Target, a Nudix hydrolase domain-containing protein from Bacillales: MEVWDLYDGERNPLGKKHIRGNKLQPGEFHIVVEVITLNADGRIFMTQRDPAKPLPMLWETTGGSVVAGESSLMGALRELEEETGLLARPEELRFLGKMKGGNYFLDSYVWRCKESIDLDALQLQPGEVCAAQLVNWIEFQQMNRERLIVPSVYQRMEHYFEKLASFSTYAWDGSFR

Starting minibinder: MKTFTREEIEQILTDEVDEPDYDAMLVVDPYLIEIIGKGDKVEVSEEELKKAADAAKEEIEEAKNQ

The two are predicted to dock like this:
Amino acid sequence: MEVWDLYDGERNPLGKKHIRGNKLQPGEFHIVVEVITLNADGRIFMTQRDPAKPLPMLWETTGGSVVAGESSLMGALRELEEETGLLARPEELRFLGKMKGGNYFLDSYVWRCKESIDLDALQLQPGEVCAAQLVNWIEFQQMNRERLIVPSVYQRMEHYFEKLASFSTYAWDGSFR
Amino acid sequence: MKTFTREEIEQILTDEVDEPDYDAMLVVDPYLIEIIGKGDKVEVSEEELKKAADAAKEEIEEAKNQ
């Protein structure tokens, strides 16, 4: 049973807990997170949604809901480990920004790995993630033209492009830096 | 036809979704992008928004039953 802490529209704690699966009321917000993981060489780490999930087989970054009692950053680290087996230290994630939706706040983080990700050693979460790959920015754009990427993930990656490029040496601008 | 902000459209799209978790957010986002793209405001009919909201809800509920 997953439980969320609730917030108001100004992100003040409401002092309420919410059992996942129950209806959220207008004016109630929870926190969701995403982690954009960059390999040591600057390529984008992408994961593929399991066939049983909504938007099946599309490619995305790591994401999920923050559970009650954890911070946004702790939730980001936990989701990354749960979905992929990758372990980041808290100081390695950098906050990119936030957005507000109808009943949620989304916090976006980037993690530039110090070492190369071993795709064969990942522990992909059964029922959630069915594959992973590393792509440079050209490949990422091509995947989007082929409609292989969750549209909002692509849009947010474009939105954060300049910040993400500062963490990537090769993959990240129109000149491919 | 009426002018809506991005926040208003997202609220309308999620109005009948009981629990807009991370997956529901991702499902709703393609409908939002189709309607307003990257803009802050768009002129669109309330009927078009209702149609999109119904489609998103159905897709979310279908996924929960898998």

Every structure and binding outcome here was predicted by computation, not measured.

## Design 1: E7Q+D18W

E7, in the binder's first helix, grazed the target's K100, while the loop residue D18 hydrogen-bonded to target L24, backbone to backbone. The E7Q+D18W variant was predicted to bind less tightly than the incumbent, our best design so far, here the starting sequence.

It found no reliable position on the target. Bulky tryptophan may have disturbed the loop, but we could not separate the two edits.

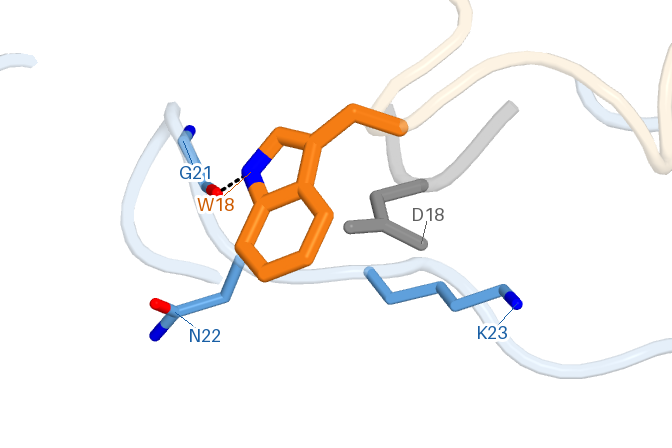
D18W near target G21, N22 and K23, with the old side chain gray, the new one orange and target residues blue. Only one of the repeated predictions is pictured each time, with dashes for its possible hydrogen bonds; a bond that most other predictions lack is treated as absent in the text.

## Design 2: D21E

In the same binder loop, D21 lay against target W4 and formed a salt bridge with target R20. Versus the incumbent, D21E was probably the weaker binder.

Its placement became uncertain. Since the charge was unchanged, the trouble may have been where the longer side chain put that charge.

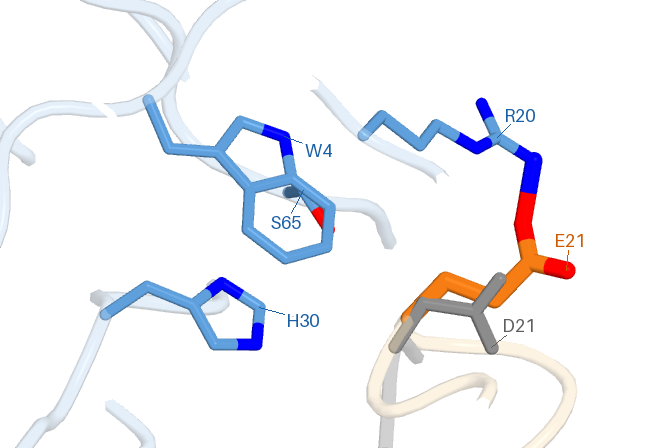
D21E with target W4, R20, H30 and S65.

## Design 3: Y22F

Y22, in the binder's second helix, rested on target V32, G63 and G64. With Y22F set against the incumbent, the predicted binding advantage went to the incumbent.

No convincing complex emerged. Phenylalanine lacks only tyrosine's hydroxyl, so that group seemed to matter, though the contacts did not show why.

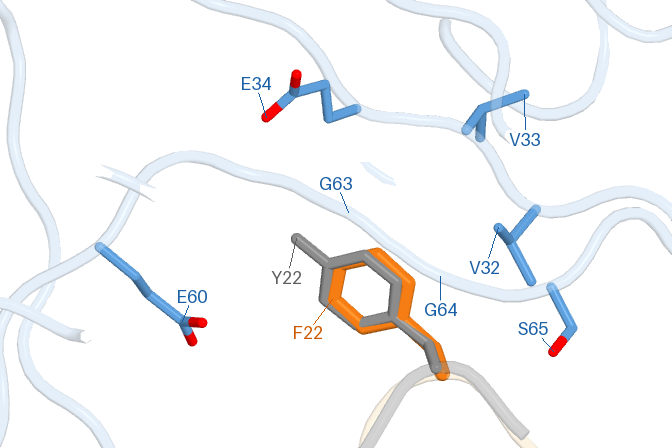
Y22F among target V32, E34, E60, G63 and G64.

## Design 4: V42A

V42 sat in the binder's second strand, without lasting contact with the target. The V42A variant was expected to bind more tightly than the incumbent, and was carried forward.

Alanine also stayed clear of the target. Elsewhere, binder D18 gained a backbone hydrogen bond with target K23, and binder M25 left target L106. Any benefit was presumably indirect, perhaps through an adjustment of the fold.

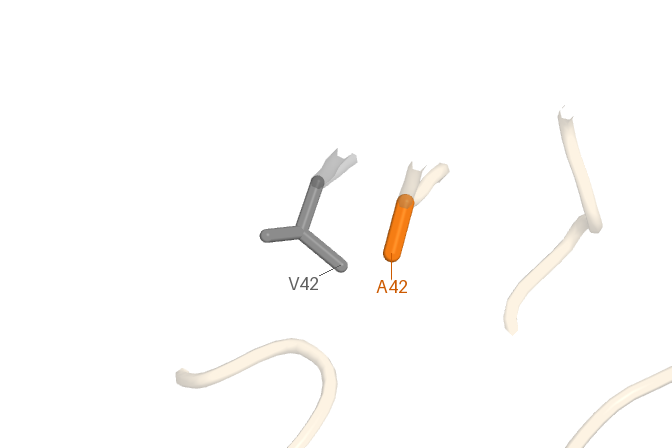
V42A, with no target residue close enough to draw.

## Design 5: E19T

The binder's loop residue E19 touched target R20 and G21, forming a salt bridge with the arginine. Versus the incumbent, E19T was probably an equally good binder, and was not kept.

Threonine retained only the G21 contact, while binder M25 regained target L106. The salt bridge looked dispensable.

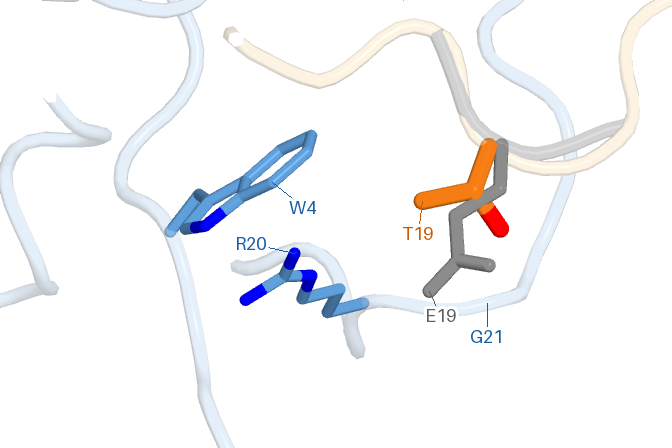
E19T beside target W4, R20 and G21.

## Design 6: E10Q+D18N

E10, in the binder's first helix, touched target G101 and hydrogen-bonded to the backbone of G102. Binder D18 paired its backbone with that of target K23. Between E10Q+D18N and the incumbent, predicted binding favored the incumbent.

Neither amide held a contact, the binder shifted, and its E19 lost the salt bridge to target R20. Removing negative charge may have loosened the hold near the target's basic residues, but either edit could have been responsible.

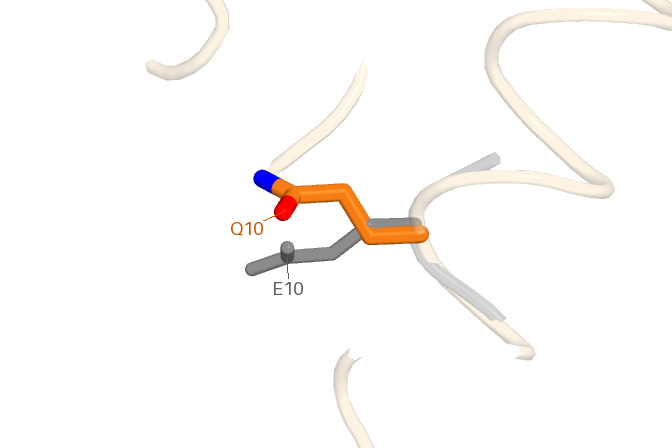
E10Q, with the old binder laid onto the new pose and no target residue near enough to draw.

## Design 7: I33S

I33, on the binder's second helix, leaned on target S152 and Q155. The I33S variant was predicted to bind about as well as the incumbent, which stayed.

Serine hydrogen-bonded to Q155, and binder Q66 reached target A52. On this polar patch, a hydrogen bond could apparently stand in for hydrophobic packing.

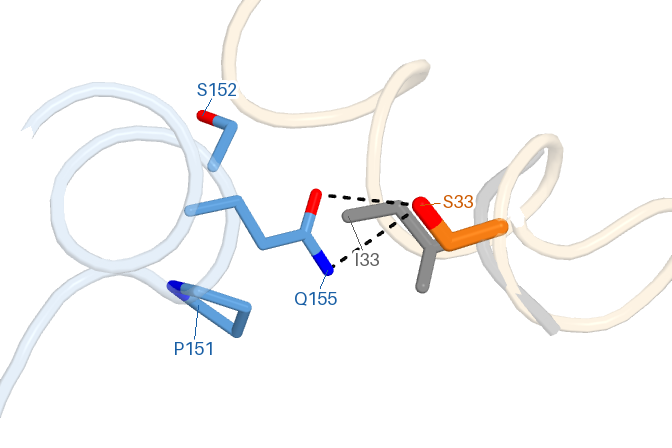
I33S with target P151, S152 and Q155.

## Design 8: P30A

P30 lay within the binder's second helix, against target P151. Versus the incumbent, P30A was predicted to be the stronger binder by far, and it joined V42A.

Alanine kept the P151 contact. Binder R6 and the backbone of G37 gained hydrogen bonds to target Q155, and binder E34 formed a salt bridge with target R147, although binder D15 lost its backbone bond to target K23. Proline cannot donate a helical hydrogen bond, so alanine plausibly let the helix settle better against the target.

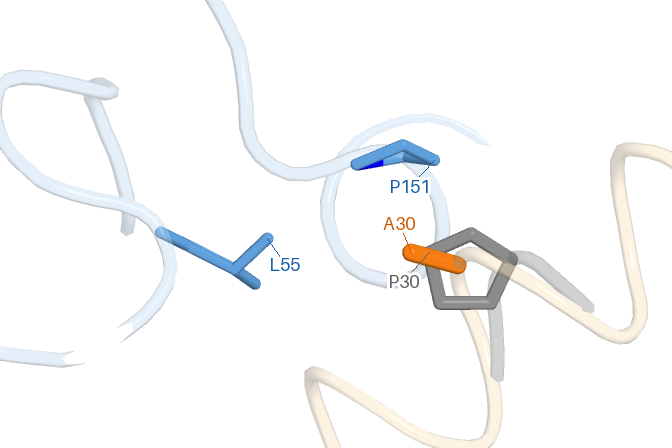
P30A near target L55 and P151.

## Design 9: E34L

Farther along that binder helix, E34 held the new salt bridge to target R147. For E34L against the incumbent, predicted binding was a tie, so glutamate stayed.

Leucine made no lasting contact, while binder E59 came to rest on target P54. That bridge was therefore unlikely to explain the gain from P30A.

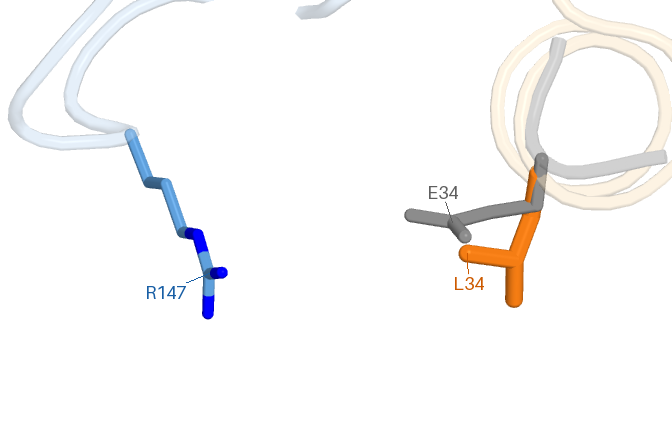
E34L and target R147.

## Design 10: D21F

Back in the binder's loop, D21 still touched target W4 and paired with the charge of R20. The D21F variant was expected to bind about as tightly as the incumbent, and was not adopted.

Phenylalanine lay against both residues, and several other contacts rearranged. An aromatic ring can stack on tryptophan or arginine, which may have offset the lost salt bridge. Size alone thus seemed a poor explanation for the D21E result.

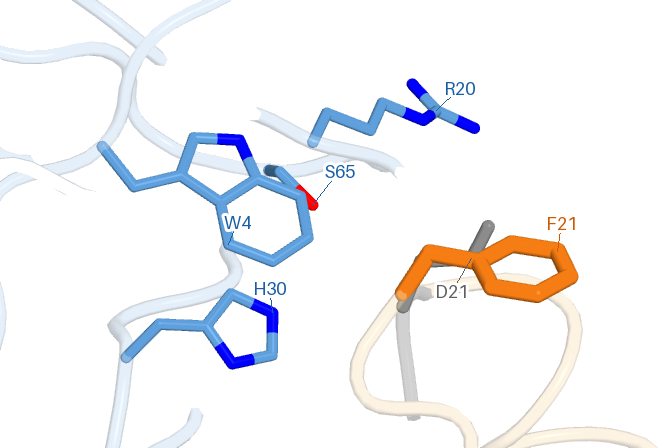
D21F with target W4, R20, H30 and S65.

## Design 11: E19V

Binder E19 now touched target R20 and G21 and hydrogen-bonded to the glycine's backbone. Versus the incumbent, E19V was probably just as good a binder, leaving the incumbent in place.

Valine kept only the packing against G21, and binder A63 met target K53. As with threonine, this loop position appeared not to need a charge.

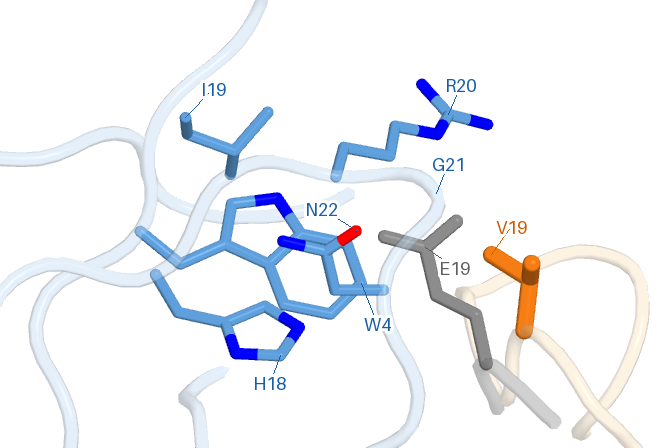
E19V near target W4, R20, G21 and N22.

## Design 12: R6H+G37Y

R6, in the binder's first helix, and the backbone of its loop residue G37 both hydrogen-bonded to target Q155. With R6H+G37Y against the incumbent, the incumbent had a large advantage in predicted binding.

Neither new residue engaged the target, and binder K38 lost its salt bridge to target E158. Histidine may have been too short, or the loop may have needed glycine's backbone freedom; the paired edits left that open.

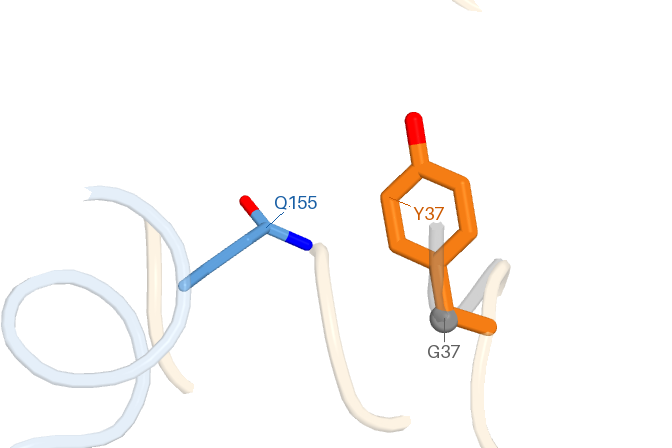
G37Y and target Q155.

## Design 13: D29I

D29, in the binder's second helix, sat against target S152. The D29I variant was predicted to bind far less tightly than the incumbent.

It could not be placed with confidence. In the starting design, D29 had hydrogen-bonded to S152 and formed a salt bridge with target R156, so a branched hydrocarbon probably suited these polar surroundings poorly.

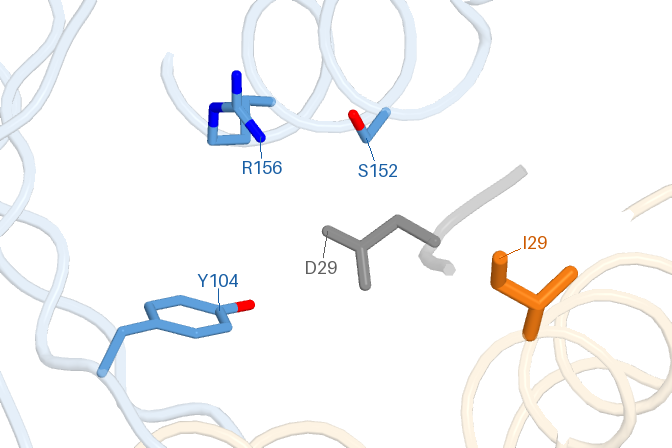
D29I laid onto the earlier design's pose, with target Y104, S152 and R156.

## Design 14: M25W+E59M

M25, in the binder's second helix, touched target V32 and Y104. E59, in its third helix, hydrogen-bonded to the backbone of target L55. Versus the incumbent, M25W+E59M was probably the stronger binder, and both edits were kept.

Tryptophan hydrogen-bonded to target H30 and lay against N103 and Y104, while methionine covered target P54 and L55. Among other changes, binder D15 and V17 gained backbone bonds to target K23, and binder E34 lost target R147. The broad ring with its hydrogen-bond donor and the nonpolar methionine both seemed suited to their sites, but neither could be credited alone.

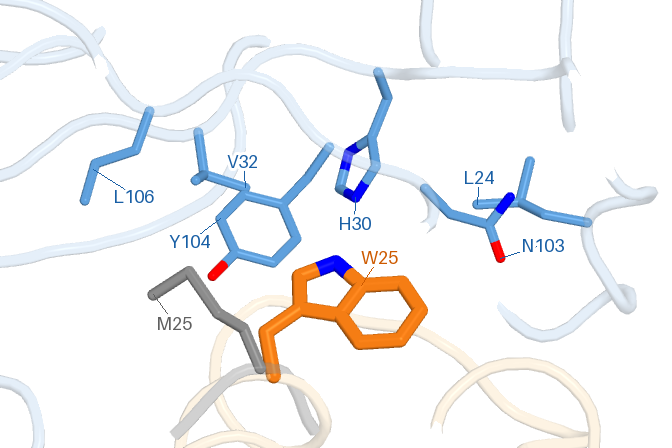
M25W among target H30, V32, N103 and Y104.

## Design 15: E10R+K38E

Binder E10 touched target G101 and G102, hydrogen-bonding to the latter's backbone, and the loop residue K38 formed a salt bridge with target E158. Between E10R+K38E and the incumbent, predicted binding came out even, and the incumbent stayed.

Arginine kept the G101 contact. The new glutamate touched target Q155, close to the like charge of E158, while binder E34 regained target R147 and binder A30 met target L55. Those gains may have balanced the losses, or neither original charge mattered much.

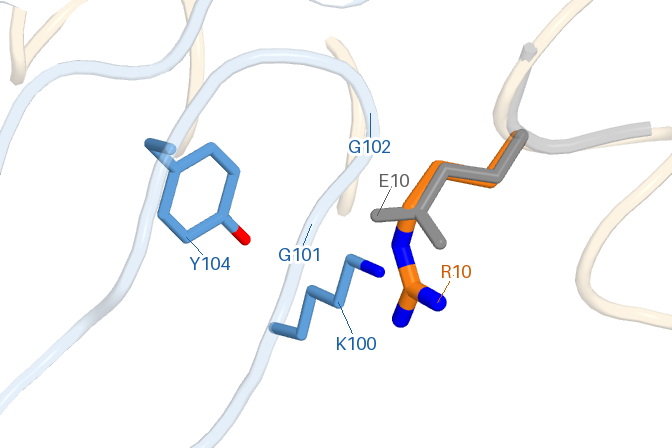
E10R near target K100, G101, G102 and Y104.

The best design overall carried M25W+P30A+V42A+E59M and was predicted to bind far better than the start: MKTFTREEIEQILTDEVDEPDYDAWLVVDAYLIEIIGKGDKAEVSEEELKKAADAAKEMIEEAKNQ

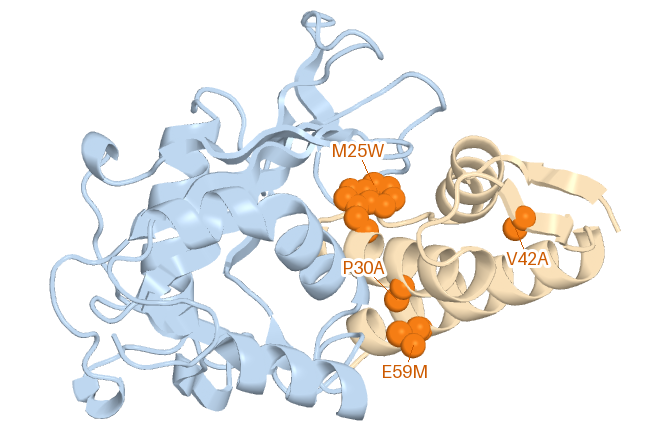
The whole final complex, with the target pale blue, the binder pale orange and side chains that differ from the start as orange spheres.

So what did this target want? The predictions favored an interface built around the binder's second helix: tyrosine at 22 against target V32, G63 and G64, alanine rather than proline at 30 against target P151, and polar aspartate at 29 beside target S152. Binder D23 paired with target R49 and K53, and hydrophobic L26 and V27 covered target V150, P54 and L55, though these binder positions were never varied.

The predictions also favored tryptophan at 25 together with methionine at 59, and alanine at 42 away from the interface. Position 21 accepted aspartate or phenylalanine against target W4 and R20, while 19, 33 and 34 tolerated the replacements tried. The edits to avoid, by these predictions, were above all D29I and R6H+G37Y, followed by Y22F, D21E and the paired edits that replaced D18.